User: A glutamate on a strand near the N-terminus marks this site on the target, large ribosomal subunit protein uL24 from Gammaproteobacteria. How does my nanobody meet it?

Target: MRKIRQEDQVIVIAGRDKGKRGEVVRVLDDDRLVVAGVNLVKKHQRANPQANQQGGILEREAPIHVSNVAIYNEESDRPDRVGIRVEDGRRVRYFKSDGSLVDGE

Starting nanobody: QVQLVESGGGLVQPGGSLRLSCAASGITFSRFSAGWYRQAPGKQRELVARSSSSGRAFYADSVKGRFTISRDNDKSTVYLQMNSLKPEDTAVYYCNILFVLPSGRDYDSSWGQGTQVTVSS

In silico complex, binder last:
Amino acid sequence: MRKIRQEDQVIVIAGRDKGKRGEVVRVLDDDRLVVAGVNLVKKHQRANPQANQQGGILEREAPIHVSNVAIYNEESDRPDRVGIRVEDGRRVRYFKSDGSLVDGE
Amino acid sequence: QVQLVESGGGLVQPGGSLRLSCAASGITFSRFSAGWYRQAPGKQRELVARSSSSGRAFYADSVKGRFTISRDNDKSTVYLQMNSLKPEDTAVYYCNILFVLPSGRDYDSSWGQGTQVTVSS
Repeated sequence: MRKIRQEDQVIVIAGRDKGKRGEVVRVLDDDRLVVAGVNLVKKHQRANPQANQQGGILEREAPIHVSNVAIYNEESDRPDRVGIRVEDGRRVRYFKSDGSLVDGE
Repeated sequence: QVQLVESGGGLVQPGGSLRLSCAASGITFSRFSAGWYRQAPGKQRELVARSSSSGRAFYADSVKGRFTISRDNDKSTVYLQMNSLKPEDTAVYYCNILFVLPSGRDYDSSWGQGTQVTVSS
């Protein structure tokens, strides 16, 4: 079970974007994440209508390693850590600071 | 070819409201995360609000409680309702979507041309 998942709210804890918060919009295989609004870079891109790609110089979120982010606990308005426990026969993610569920149940 | 067209920007007094619209074509809108970014003079482009494909909304701290993102998948349109506008909200606002490339291993963004929002007393 991954500790950081798509649609999680995270905060950047290292690097040039330290302190920025964002939604995880994609989880990649090699422990990298795409986080909305984080690690924006310029990329030269050819138009490719089959791929629905706009051509030219575009900004996009480059992947960032999972070690550079922390789960963000919106209830307590702070960075937090993810724990995993069994509840009603299912593995669930919880915020380590207060035991509340990451997924809100 | 993906095209995004923003509208609804303009000049407004502090405390006023604007509603931005972003119409998308050339894409199946319901399957992508879409959002609004802004860039003020001398600053980097920053995320303002984002709507996931499942409809969950995320907001930058500076706009929470004042801005509301919504989407109409049937019209392939994402909206940003901006209330209680402040001079600090002055920027060019850009619509963005993130999508998976046909290879299935990479992703990219599509951006609109931008719409100017100016909040001035």

Advisor: That glutamate, target Glu7, takes hydrogen bonds from Ser52 and Ser54 in the binder's CDR2 loop. CDR3 lies against target Val25, Arg26 and Arg60, while the framework forms salt bridges with target Arg21 and Glu59. Numbering is sequential along each chain. Every structure and binding effect here is computed, and none is measured.

User: What do F58I, G104T, R105D and S109T do together?

Advisor: Predicted affinity is higher, making this the best design so far. Binder Thr109 gains a hydrogen bond to target Glu61, and binder Asp105 a backbone bond to target Arg26. Binder Ile58 covers less than phenylalanine did but stays against target Gln9 and Glu23. The pose shifts, bonding binder Tyr59's backbone to target Arg21. No single edit can take the credit.

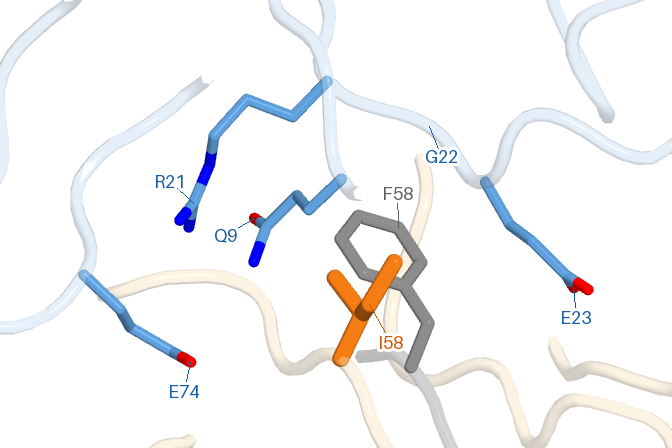
F58I near target Gln9 and Glu23, with the old side chain gray, the new orange and target residues blue. Here and below, any dashes link polar atoms that lie close in one sampled model; the text goes by what most predictions agree on, which may be fewer bonds.

User: What about adding Y107R?

Advisor: This variant is expected to be a far weaker binder and is dropped. The tyrosine rests against target Val34 and Arg60; with arginine, no reliable pose emerges. Losing the ring's packing may be responsible.

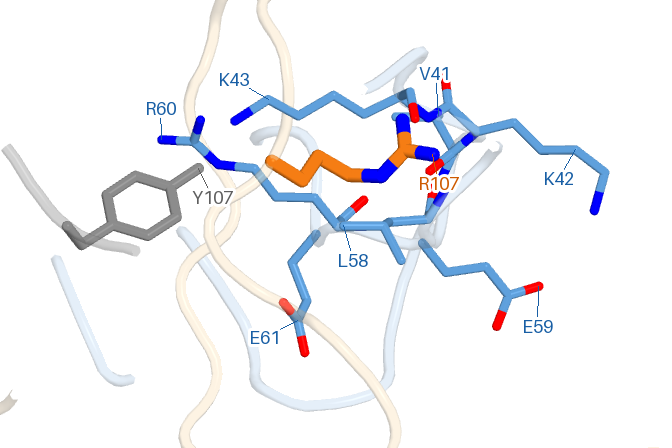
Y107R laid onto the earlier pose, near target Arg60 and Glu61.

User: And R50I, S53K, S54R and I58E?

Advisor: Predicted affinity is much lower, with no trustworthy placement, so none stays. The edits remove binder Arg50's salt bridge to target Glu23 and the serine hydroxyls bonding to target Glu7. They also put an acid where isoleucine meets target Glu23. Any of these could matter.

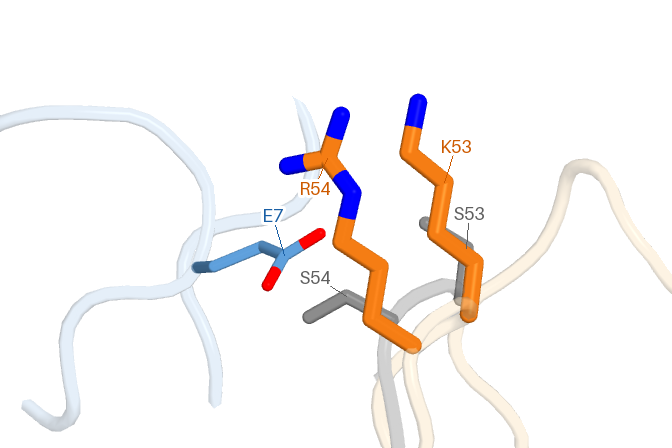
S53K and S54R laid onto the earlier pose, beside target Glu7.

User: How do S33Y, I58K, D108E and T109Q fare?

Advisor: A much weaker binder is expected, and the variant is discarded. Its placement is uncertain. Binder Ser33 and Thr109 hydrogen-bond to target Glu23 and Glu61 respectively, and longer replacements may not fit those spaces.

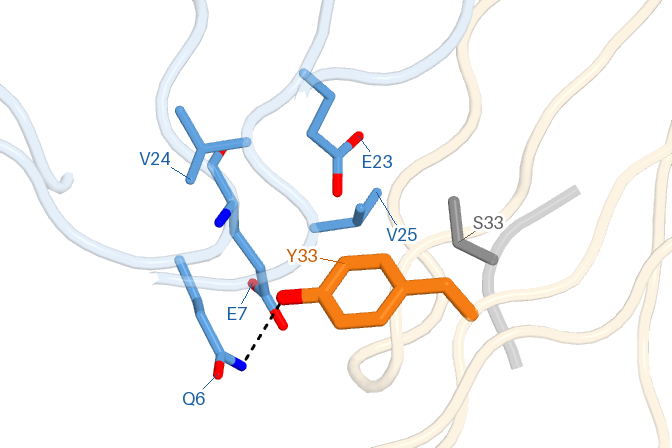
S33Y near target Glu7, Glu23 and Val25.

User: What does Y107E do?

Advisor: Predicted affinity is far lower, without a dependable pose, so tyrosine stays. Since either charge fares badly here, lost aromatic packing is a likelier explanation than charge alone.

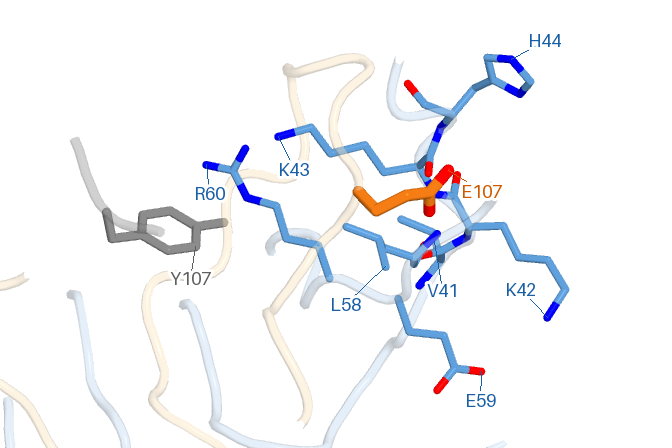
Y107E laid onto the earlier pose, near target Glu59 and Arg60.

User: And Y59P?

Advisor: It is expected to be a far weaker binder and is set aside. Proline lacks a backbone amide hydrogen and constrains the chain, so it may disrupt both the bond to target Arg21 and the binder's local fold. No clear pose is available to confirm that.

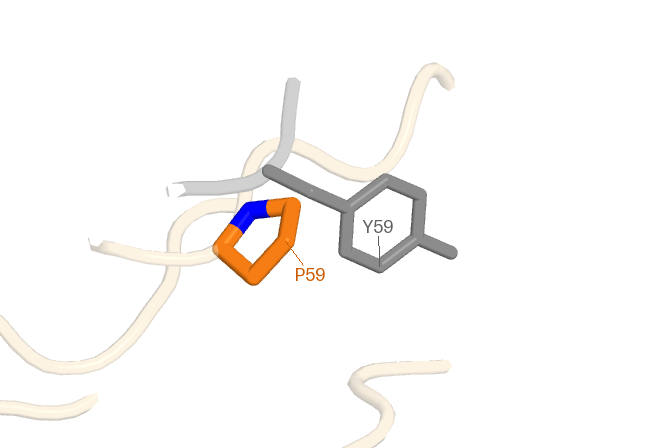
Y59P, with no target residue close enough to draw.

User: What about T28I, R56K, I58F and V100A?

Advisor: Predicted affinity is much lower, so this set is dropped. Binder Ala100 only grazes target Arg26, where valine packed, although binder Phe58 still meets target Gln9 and Glu23. The pose moves, and binder Tyr59 loses its bond to target Arg21. The edits' separate effects are unknown.

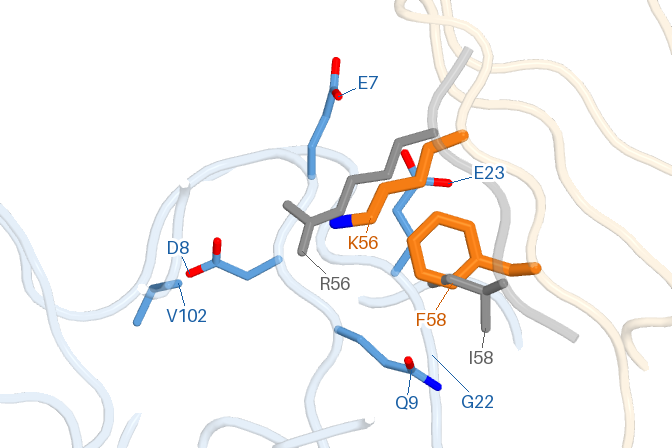
I58F and R56K near target Glu7, Gln9 and Glu23.

User: And R56K with L98I and D106E?

Advisor: This variant is expected to be a stronger binder and becomes the best design so far. Binder Lys56 hydrogen-bonds to the backbone of target Glu7, a residue arginine only brushed. Binder Ile98 keeps leucine's packing on target Val25 and Ala36 but leaves Glu61, plausibly a better match for a nonpolar side chain. Binder Glu106 gives up aspartate's salt bridge to target Arg60. Which edit helps is unresolved.

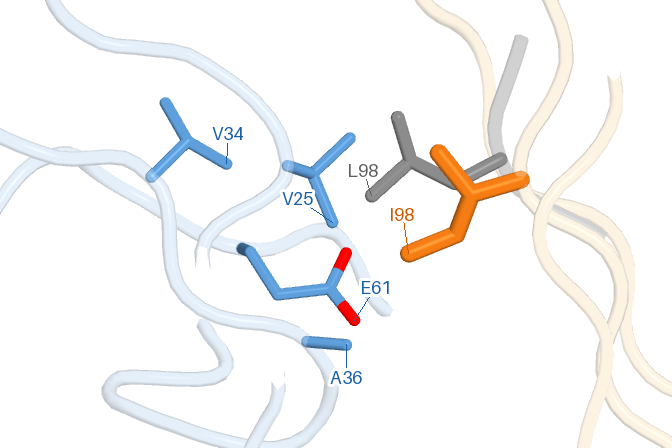
L98I near target Val25, Ala36 and Glu61.

User: What happens with I98A, S103G and D108I?

Advisor: Predicted affinity is far lower, and none is kept. Binder Ala98 reaches target Val25 but no longer Ala36, and binder Ile108 cannot form aspartate's current salt bridge to target Arg60. Binder Ser52 also lets go of target Glu7. Both packing and polar losses may contribute.

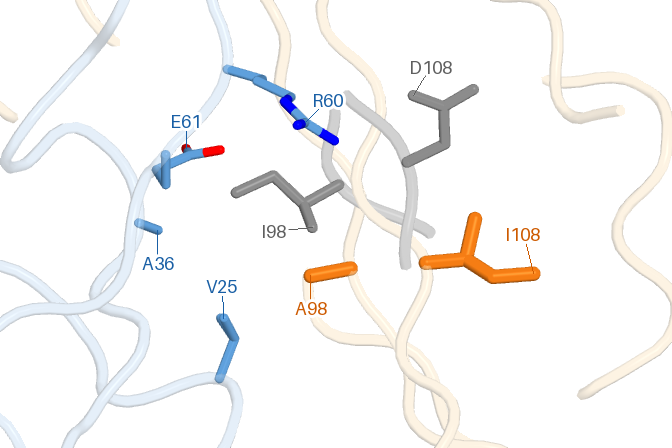
I98A and D108I near target Val25, Ala36 and Arg60.

User: How about S51G, S52R, S54G and I98S?

Advisor: Expect a much weaker binder; the variant has no reliable pose and is dropped. It removes hydroxyls that bond to target Glu7, along with the hydrocarbon covering target Val25 and Ala36. The glycines may also loosen CDR2.

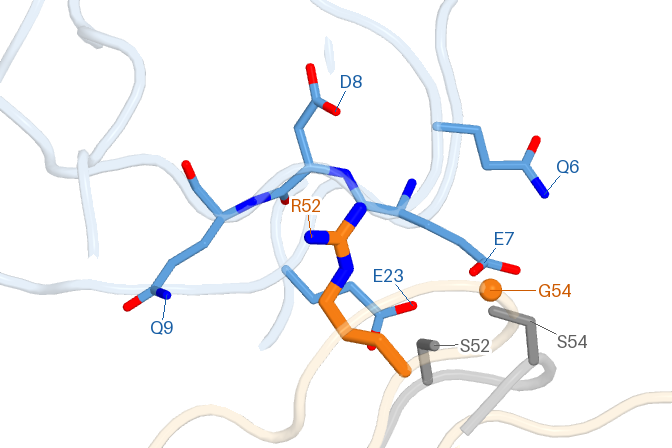
S52R and S54G laid onto the earlier pose, near target Glu7 and Glu23.

User: And S33A alone?

Advisor: Predicted affinity is far lower, so serine stays. Alanine lacks the hydroxyl that bonds to target Glu23, and the binder's placement becomes uncertain. That suggests this small polar group helps anchor the current pose.

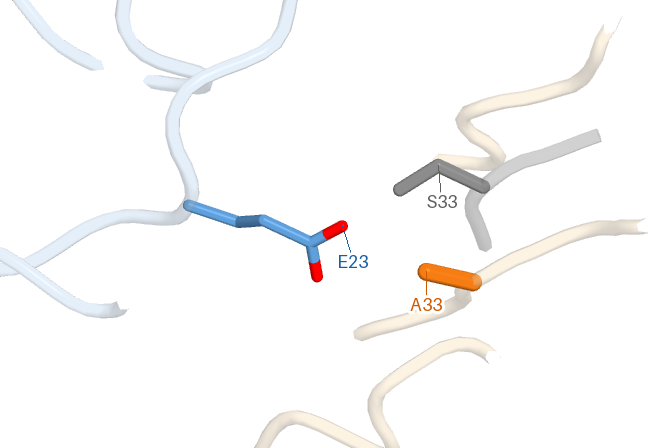
S33A beside target Glu23.

User: What does A57I do?

Advisor: Predicted affinity is higher, and the edit joins the best design so far. Alanine has no lasting contact and isoleucine only skims target Glu74, so direct contact explains little. Binder Ser54 gains a backbone bond to target Glu7, and binder Ile58 settles against target Gly22. Perhaps the branched side chain steadies CDR2.

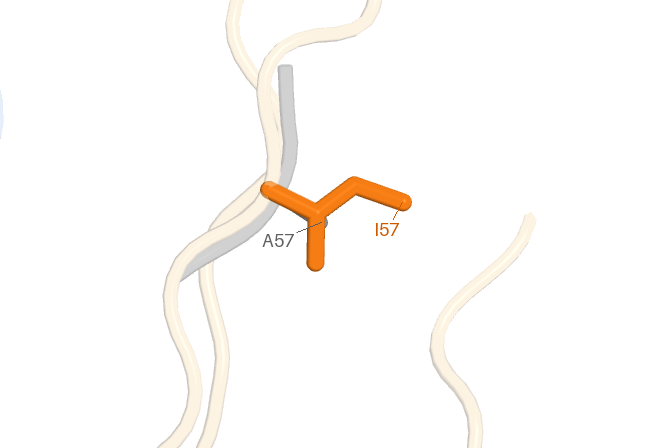
A57I, with no target residue close enough to draw.

User: And S53V?

Advisor: Predicted affinity is about the same, and serine is retained. Valine loses the hydrogen bond to target Glu7, while binder Asp105 and Trp111 gain bonds to target Arg26 and Glu59 respectively. This hydroxyl seems dispensable, or those gains offset its loss.

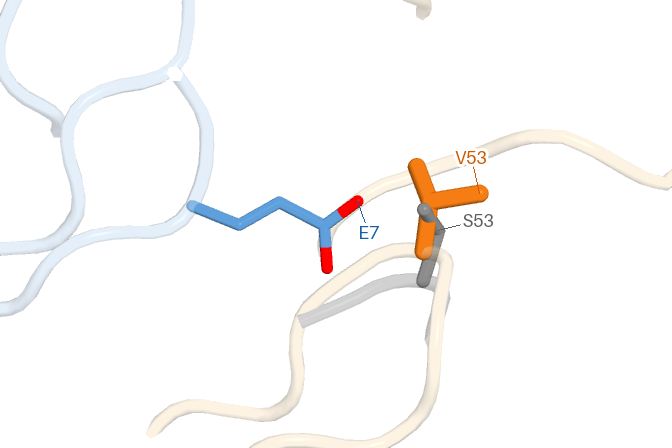
S53V beside target Glu7.

User: What about S53Q, I58R, I98Y and Y107T?

Advisor: The variant is expected to be a weaker binder and is not kept. Binder Arg58 forms a salt bridge with target Glu74, and binder Tyr98 and Thr107 reach target Arg26; the replaced Tyr107 has no lasting contact by this stage. However, binder Gln53 loses serine's bond to target Glu7, and the shifted pose breaks the bonds from binder Tyr59 and Asp61 to target Arg21. The losses apparently outweigh the gains.

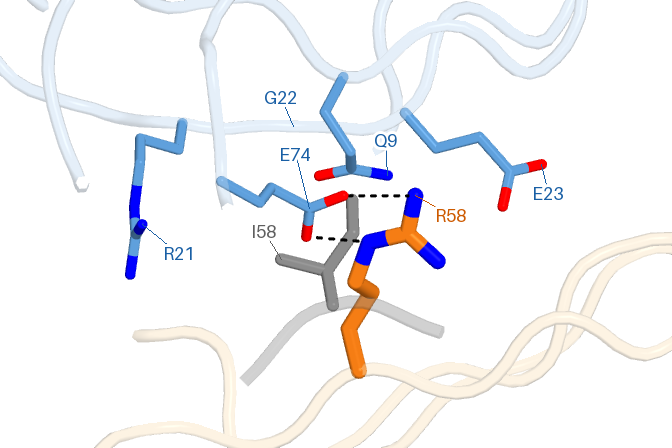
I58R near target Gln9, Arg21 and Glu74.

User: And S52D, S54Y, Y107G and D108Q?

Advisor: Predicted affinity is much lower, with no convincing pose, so these are dropped. An acid and a bulky ring replace serines bonded to target Glu7, possibly causing repulsion and crowding. Binder Gln108 also lacks the charge that pairs with target Arg60.

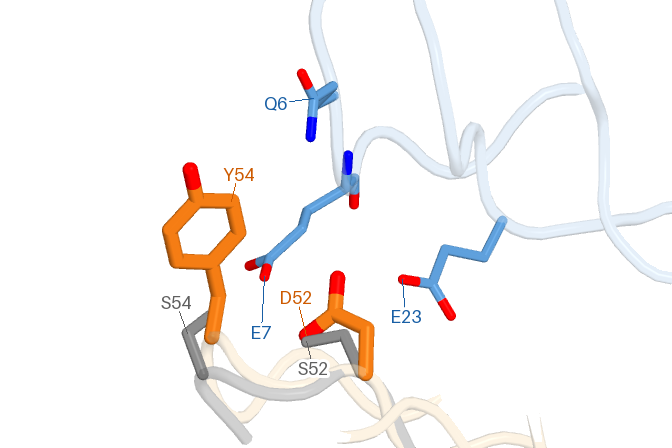
S54Y and S52D laid onto the earlier pose, near target Glu7 and Glu23.

User: What does S51P do?

Advisor: Predicted affinity is essentially unchanged, so serine stays. It only brushes target Glu23, and proline holds no contact. The pose moves: binder Ser33 and Arg50 release target Glu23, while binder Gln44 and Arg45 bond to target Lys20, which may compensate.

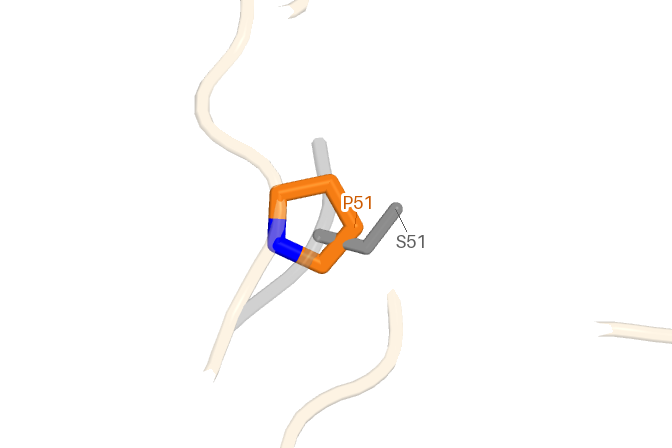
S51P with the old binder laid onto the new pose and no target residue close enough to draw.

User: Which design is best overall?

Advisor: The one carrying R56K, A57I, F58I, L98I, G104T, R105D, D106E and S109T. It is expected to be a far stronger binder than the starting nanobody, and its interface is confidently predicted.

Final nanobody: QVQLVESGGGLVQPGGSLRLSCAASGITFSRFSAGWYRQAPGKQRELVARSSSSGKIIYADSVKGRFTISRDNDKSTVYLQMNSLKPEDTAVYYCNIIFVLPSTDEYDTSWGQGTQVTVSS

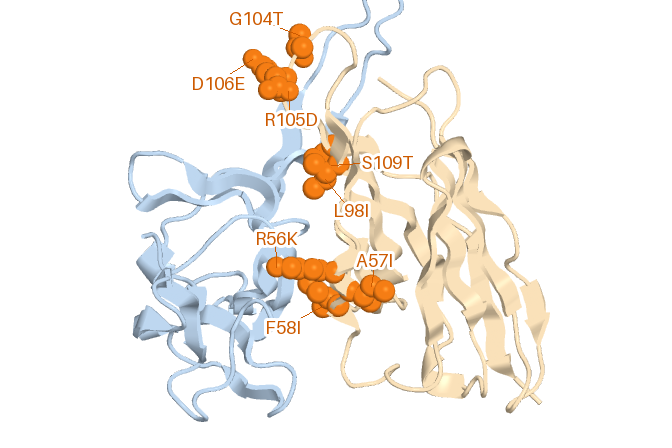
The final complex, with the target pale blue, the binder pale orange and side chains differing from the start as orange spheres.

User: So what does this target want from a binder?

Advisor: The predictions favor small hydroxyl side chains facing its glutamates: binder Ser33 at target Glu23, binder Ser52 and Ser54 at target Glu7, and binder Thr109 at target Glu61. They favor isoleucine at binder position 57, at 58 against target Gln9, Gly22 and Glu23, and at 98 over target Val25 and Ala36. Complementary charges surround these, with binder Arg50, Asp61 and Asp108 pairing with target Glu23, Arg21 and Arg60 respectively. Among these preferences, only Ser33 and Ile57 rest on single edits; the others are inferred from contacts and combined edits.

The predictions argue against proline at binder position 59, a charge at 107 while its tyrosine packs on the target, and losing the hydroxyl at 33. Less certainly, they disfavor shrinking 98 or crowding target Glu7 with bulky or charged replacements at binder positions 52 and 54, even positive ones.